The target is a macro domain protein from Bacillota, and its sequence is: MGYSMVKGNITDLKADIIVNASNGIGYMGGTIGRFFQLNGVAESIHYVTEGKVEKEAKIAAKKNKYLPRFLCGHKPGEIFITGAGNLNASYIVHAVTMHYPGMSANIDIVKILLPKILFKSRELNAKSLVLPLLGTGTGRIPKNEIIKLYEDFFTDINDIDIIVSYI

The starting binder is an antibody Fv, with each chain numbered sequentially from its first residue: VH: EVQLVESGGGLVQPKGSLKLSCATSGFDSNRKNDHWVRQAPGKDLEWVARIRKGPPRQATYYAASVKDRITISRDDSQSMLYLEMNSLRSEDTAMYYCVRDNINESSEDDEFWGQGTTLTVSS VL: EIQMTQTTSSLSASLGDRVTISCRASQDIYVMLNWYQQQPDGAVKLLIYYFDQLESGVPSRFSGSGSGTDYSLTITNLEQEDIATYFCQQNFRSRHTFGGGTKLEIK

Computed backbone of the complex, before any changes:
Amino acid sequence: MGYSMVKGNITDLKADIIVNASNGIGYMGGTIGRFFQLNGVAESIHYVTEGKVEKEAKIAAKKNKYLPRFLCGHKPGEIFITGAGNLNASYIVHAVTMHYPGMSANIDIVKILLPKILFKSRELNAKSLVLPLLGTGTGRIPKNEIIKLYEDFFTDINDIDIIVSYI
Amino acid sequence: EVQLVESGGGLVQPKGSLKLSCATSGFDSNRKNDHWVRQAPGKDLEWVARIRKGPPRQATYYAASVKDRITISRDDSQSMLYLEMNSLRSEDTAMYYCVRDNINESSEDDEFWGQGTTLTVSS
Amino acid sequence: EIQMTQTTSSLSASLGDRVTISCRASQDIYVMLNWYQQQPDGAVKLLIYYFDQLESGVPSRFSGSGSGTDYSLTITNLEQEDIATYFCQQNFRSRHTFGGGTKLEIK
């Protein structure tokens, strides 16, 4: 009971849900990222899905019709859902680790995100879930701290197959 | 414009059967979770059942107190949610609410409740 | 399963007051807690989800707090329409459970 680790690009894996390491404004690589695969989970998803997931993410981040997206988007610790484009998944659950691209992440935010990811996965009737080591890339949280957190949180979870993707 | 309207309540004898209905209207999609919640007179709210049609798959969940006597179902073509109850007991006497979660990309997780329908199981 | 306890079944307050309603879970629910309002006529609505997030249309005088097993709902500047019964509910496990409710009454 718990989870398995798989080395590889998260976009190559099959699951009911793929988790993205997201920012609050829905940016995943823009026009350049559609043609050149940039580093990161969000950027890999963006490249493989040809910008289709980013389009949905930006719509979700426009939370106020009177304010531009970057003044109103998602806060760290929130999640939102999009389609998965051509990925082998039914949905992408976007876990917001930072408000703006490039900001540092906080392990306390990841602690809040994990139960929300699990709850949403159960609401969607998922039996499998792939997630990255949240907050370890541009968020700069040490990998070993996130691995320990995942071990502690996922040990007793047995209704969903949890797959952790790392590079 | 979103509406949930329960119907089919009434007086039933013990060990009888009843099917409650909930008409759902004004929703943008079928990607919703539906629930039944009940409240016996003077008692707490009690979650009863949940259904989601998917994707990726359909699943149903039941409270332990009602498992094997109750079936939740949903007909998206008619915009109807059902709760079929068998082997009714006096403790099933309650107000029954249908509830729909909007779990889609909305930045605000809106949840909608019907006004309820009363089931009375005679003594 | 997870038991939700609201030890105060009834609470009296005056208009304009600040009131706090408590809820305790039998185990860690990782902030997966909702607050519901039930009006005297039986109508129910969600007030707060994920322990501190206000549902659309809920006045800002409502707020939620807590962590682990202990959670609270706070109503400031109490108004007549706030006279209701308040329930907490955990949704961390698939079998959701409600607290026993706290009835808020006029002093």

Every structure here, and every gain, loss or tie in binding, is a computed estimate and not a laboratory measurement.

The first step makes two mutations in CDR-H3 of the starting Fv, which serves as the first parent: VH I103K + E105W. Together they are predicted to impair binding. In the parent, VH I103 packs against E123 and L124 on a target helix, while VH E105 packs on the target's I81, with the target's like-charged E56 nearby. After the change, K103 keeps only a hydrogen bond from its own backbone to the target's K120, and W105 hardly meets I81. Elsewhere, VH N33 loses its hydrogen bond to the backbone of the target's E123, and VL F92 loses a backbone hydrogen bond to the target's R122. A few new contacts, such as VH S106 against the target's T82, do not make up for this. One plausible factor is that a charged lysine replaces a greasy side chain that was packed on the target, but the two mutations are not separated, so neither can be blamed alone. The parent stays.

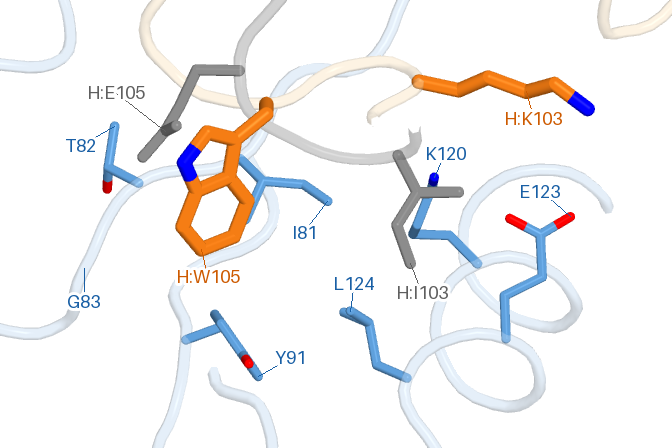
VH I103K + E105W, with the old side chains in gray, the new ones in orange and the target's residues, including I81, K120, E123 and L124, in blue. Each close-up shows one of several predicted models, with close polar atoms joined by dashes; the description keeps to bonds found in a majority of the models.

The next step turns to the light chain, with VL M32L in CDR-L1. This mutation is predicted to improve binding, and it becomes part of the new parent. M32 packs on P115, K116 and F119, all on a target helix. L32 keeps P115 and F119 but gives up K116. The contact list therefore gets shorter while the prediction gets better, and the contacts alone do not explain why. What can be said is that leucine preserves the hydrophobic character that suits a proline and a phenylalanine.

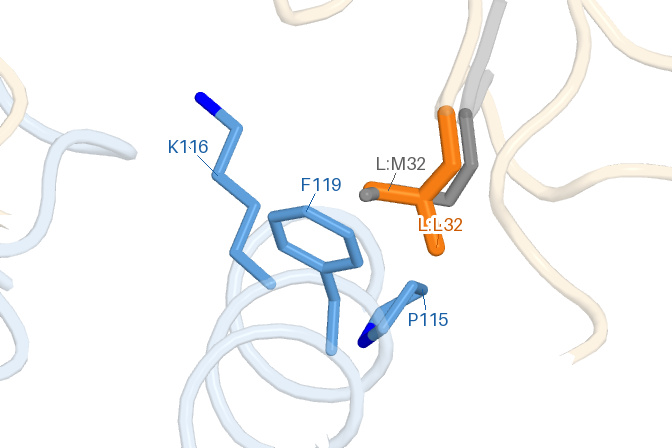
VL M32L beside the target's P115, K116 and F119.

In CDR-H2, the parent's VH P56 packs on two target loop residues, D16 and S90. The mutation here is P56Y, and it is predicted to impair binding severely. The model no longer settles on a trustworthy placement for the variant, so there are no new contacts to interpret. A likely reason is size: tyrosine is much bulkier than proline, and this spot may lack the room. The parent is unchanged.

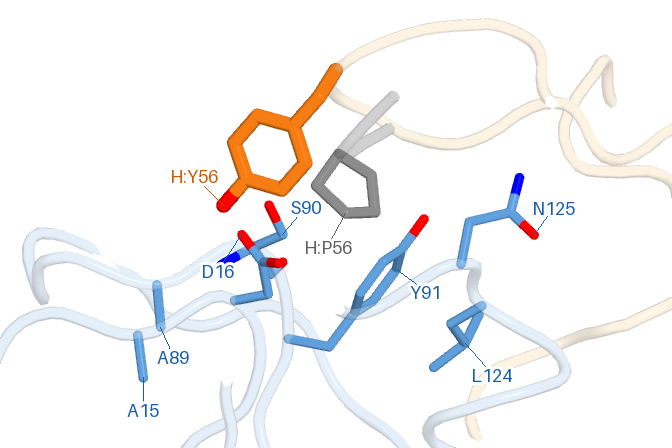
VH P56Y, laid onto the parent's pose, near the target's D16, S90, Y91 and N125.

One residue along, the step is VH R57G, and again the predicted loss of binding is large. R57 is among the busiest residues in the parent. Its side chain forms a salt bridge with the target's D16 and a hydrogen bond to the backbone of N125, it packs on K127, and its own backbone also bonds to N125. With glycine, the modelled complex has no reliable pose. The probable cause is simple: glycine has no side chain with which to make the salt bridge or the packing. The parent keeps its arginine.

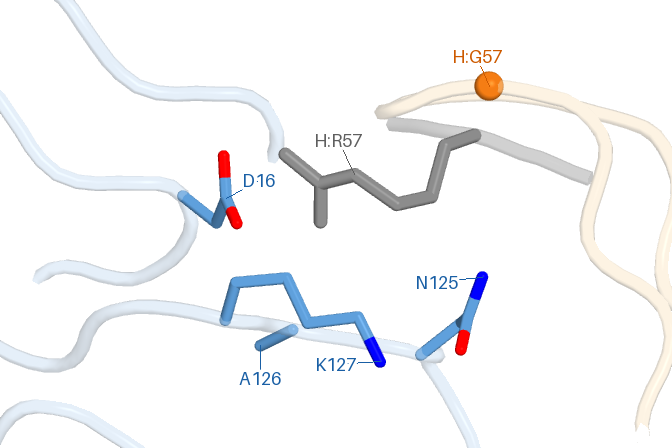
VH R57G near the target's D16, N125, A126 and K127.

Position 56 comes up again, this time as VH P56R. Arginine would bring a positive charge close to the target's acidic D16, yet the mutation is predicted to impair binding severely, and once more no dependable pose emerges. Tyrosine and arginine differ in chemistry but are both far larger than proline, which fits the idea that bulk is the problem here. The parent carries on as before.

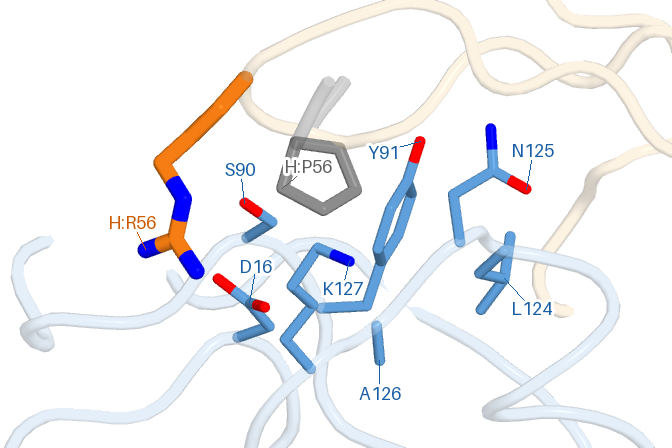
VH P56R, laid onto the parent's pose, near the target's D16, S90, Y91, N125 and K127.

A much smaller change follows in the same loop: VH A59V. It is predicted to impair binding, though not as drastically as the swaps at 56 and 57. Both A59 and V59 pack on the target's N125, so the direct contact survives. What disappears is the hydrogen bond from the backbone of neighboring VH R52 to that same N125. Valine's extra bulk may push the loop slightly out of place. Alanine stays in the parent.

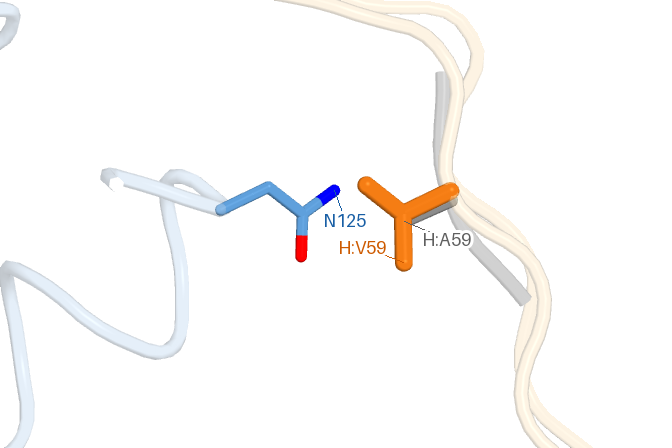
VH A59V beside the target's N125.

The next step is VH R57K, which keeps the positive charge at position 57. It too is predicted to impair binding by a wide margin. The binder takes up a different pose, in which K57 has no lasting contact with the target, and the salt bridge with D16 and the bonds to N125 are gone. Since lysine is charged like arginine, charge alone does not seem to be enough at this position; arginine's larger, hydrogen-bond-rich end group probably matters as well. The parent is retained.

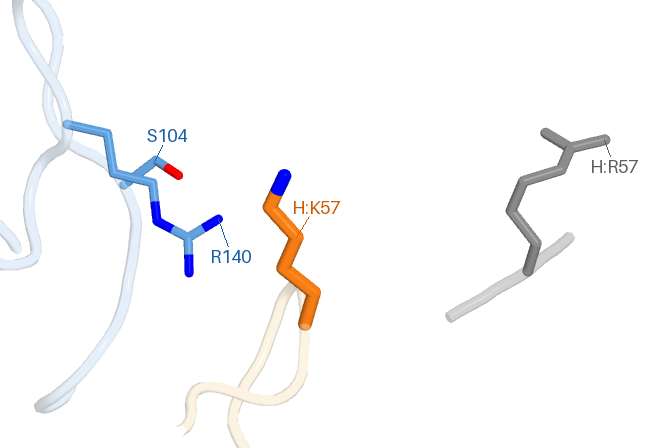
VH R57K, with the old binder laid onto the new pose, near the target's S104 and R140.

Now two mutations arrive together, one in each chain: VH R52Y in CDR-H2 + VL Y30W in CDR-L1. The pair is predicted to improve binding and gives a new parent. VH R52 had a side-chain hydrogen bond to the target's Y91, a backbone bond to N125, and packing on L124 and N125; Y52 keeps only the packing. VL Y30 packed on P115 and F153, whereas W30 reaches L149, D152 and F153, all in target helices. Around them, VH R31 now packs on Y91 and VH Y61 hydrogen-bonds to N125 and K127, while VH P56 loses S90 and VH A59 loses N125. Larger aromatic surface may help, but the gain belongs to the pair, and nothing here shows how it divides.

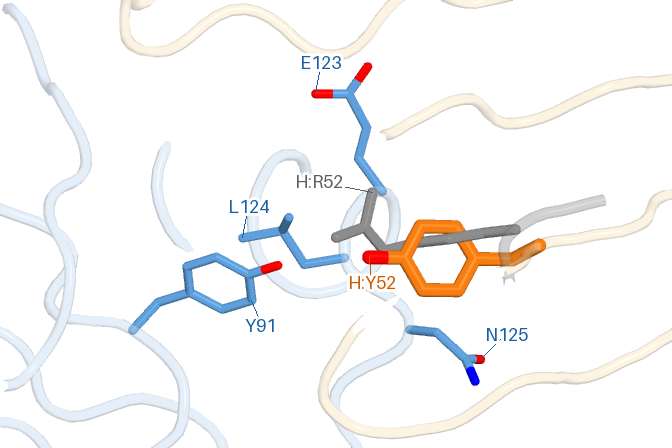
VH R52Y, from the step that also carries VL Y30W, near the target's Y91, E123, L124 and N125.

Still in CDR-H2, VH Q58 makes only a marginal contact with the target's N125. The mutation Q58Y is nevertheless predicted to impair binding severely. Y58 finds no stable partner on the target, and the whole binder shifts. VH R31 comes away from Y91, VH Y52 from N125, and the backbone bond from VH P55 to Y91 breaks; a new bond from VL R93 to the backbone of the target's T155 does not compensate. The larger side chain may disturb the loop around it. The parent remains in place.

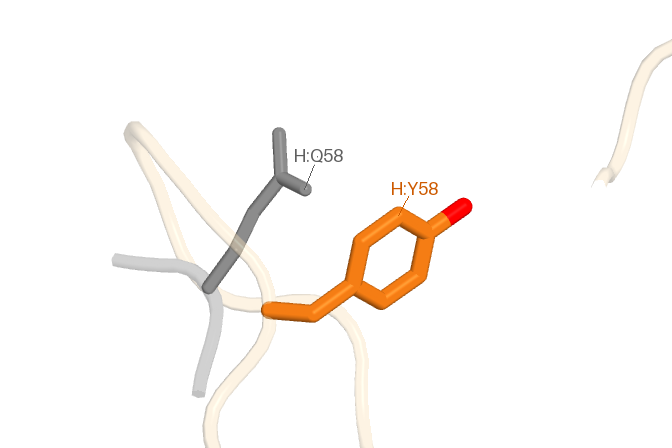
VH Q58Y, with the old binder laid onto the new pose and no target residue close enough to be drawn.

In CDR-H1, the step is VH R31Y, which is predicted to impair binding. R31 packs on the target's Y91. Y31 packs on F70 instead, as the pose shifts. The light chain even gains contacts, with V31 on P115 and a backbone hydrogen bond from N91 to R122. The contacts do not clearly explain the loss, beyond the fact that the packing on Y91 is given up. The parent keeps R31.

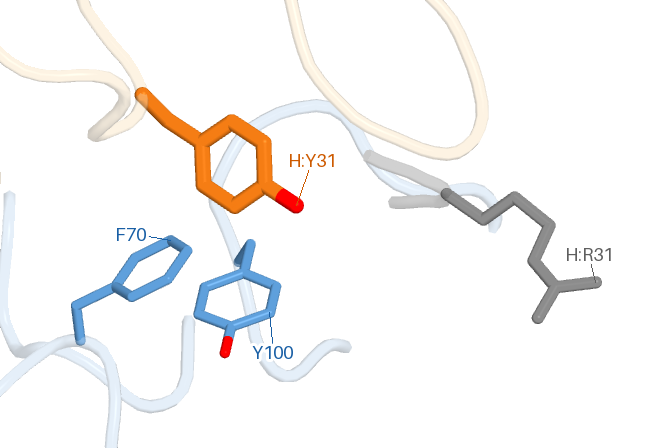
VH R31Y, with the old binder laid onto the new pose, near the target's F70 and Y100.

Two residues along, VH N33 uses its side chain to hydrogen-bond to the backbone of the target's E123. The mutation N33L is predicted to impair binding severely. L33 still packs on E123, and VH R50 now bonds to that backbone, but the pose shifts and the contacts of VH R31 with Y91, VH Y52 with N125 and the VH P55 backbone with Y91 are lost. Leucine's side chain cannot hydrogen-bond, which is a reasonable explanation for the poor fit. Asparagine stays.

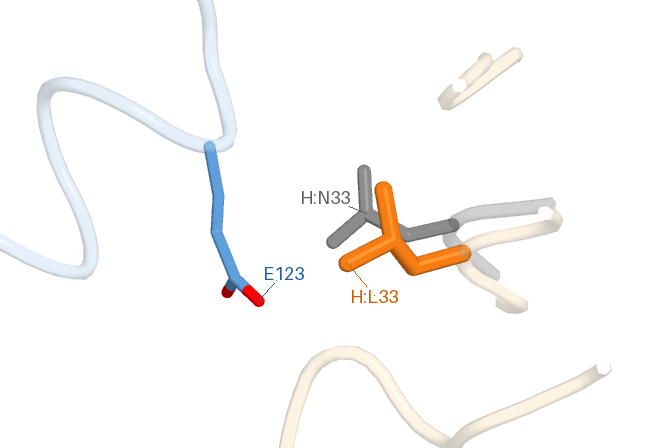
VH N33L, with the old binder laid onto the new pose, beside the target's E123.

CDR-H3 returns with VH D109I, which is predicted to improve binding and sets a new parent. D109 sits near the target's E123, where two negative charges face each other without benefit. I109 packs on F119 instead. VL N91 gains a backbone hydrogen bond to R122 and VL S94 packs on D159, while VH R57 loses its side-chain bond to the backbone of N125 but keeps its salt bridge. Removing a like charge and adding a hydrophobic contact is a likely source of the gain.

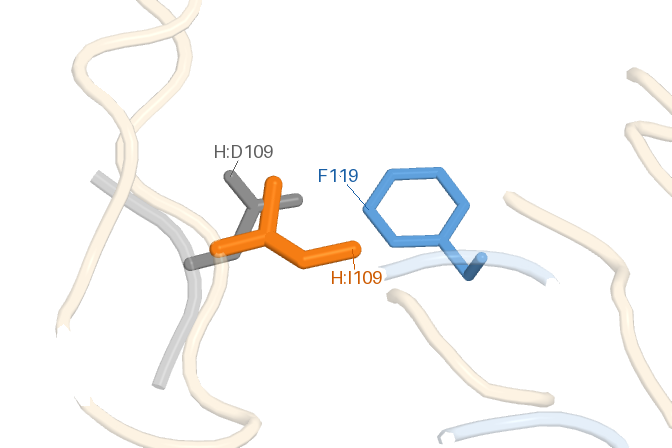
VH D109I beside the target's F119.

In CDR-L3, the mutation is VL S94W, and it is predicted to leave binding about the same. Both S94 and W94 pack on the target's D159, so a much larger aromatic ring brings no new partner. With no clear advantage, the parent keeps serine.

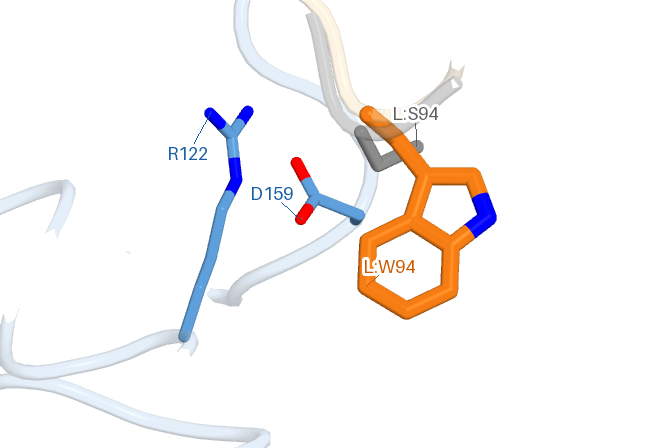
VL S94W near the target's R122 and D159.

Position 32 of the light chain is revisited with VL L32R, made in a parent where L32 packs on P115. The mutation is predicted to impair binding severely, and no pose can be trusted. Arginine puts a positive charge where a hydrophobic side chain sat, in a neighborhood that includes the target's K120 and R122, so repulsion is a fair guess. The parent stands.

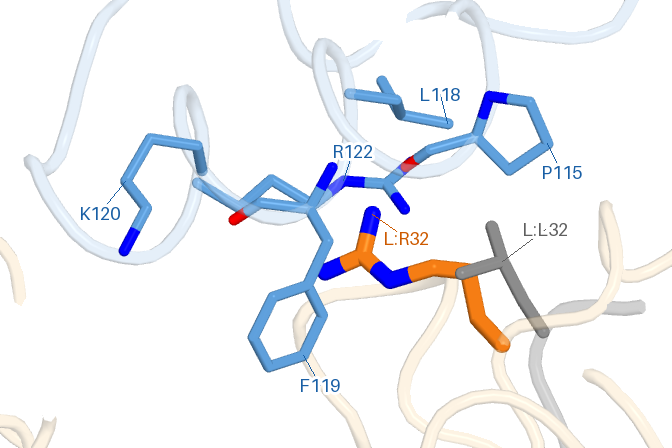
VL L32R, laid onto the parent's pose, near the target's P115, L118, F119, K120 and R122.

The best design overall is therefore the parent that carries VL M32L, VH R52Y + VL Y30W, and VH D109I, and it is predicted to bind far better than the starting Fv: VH: EVQLVESGGGLVQPKGSLKLSCATSGFDSNRKNDHWVRQAPGKDLEWVARIYKGPPRQATYYAASVKDRITISRDDSQSMLYLEMNSLRSEDTAMYYCVRDNINESSEIDEFWGQGTTLTVSS VL: EIQMTQTTSSLSASLGDRVTISCRASQDIWVLLNWYQQQPDGAVKLLIYYFDQLESGVPSRFSGSGSGTDYSLTITNLEQEDIATYFCQQNFRSRHTFGGGTKLEIK

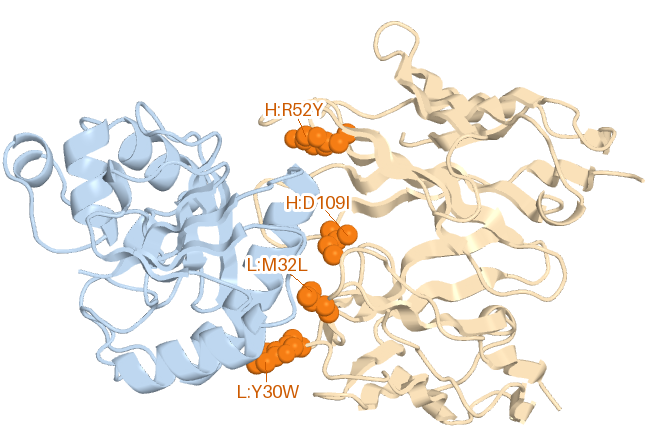
The whole complex, with the target in pale blue, the binder in pale orange and the side chains that differ from the start as orange spheres.

Taken together, the predictions favor a binder that meets this target in two ways. Against the loops around D16, N125 and K127, CDR-H2 needs precise, polar contacts within a compact loop: arginine at VH 57, where neither glycine nor lysine will do, proline at 56, alanine at 59 and glutamine at 58. Bulkier replacements at 56, 58 and 59 all cost predicted binding. In CDR-H1, asparagine at VH 33 suits the backbone of E123, and arginine at 31 is preferred to tyrosine.

Against the helices, the predictions favor hydrophobic side chains: isoleucine at VH 109 facing F119, and leucine at VL 32 facing P115, where methionine is weaker and arginine is very poor. Tyrosine at VH 52 and tryptophan at VL 30 are favored as a pair, with their separate shares unknown. Isoleucine at VH 103 and glutamate at VH 105 are best kept, though they were only changed together. VL 94 is tolerant, with serine and tryptophan about equal. The things to avoid are extra bulk in CDR-H2, negative charge at VH 109 near E123, and positive charge at VL 32.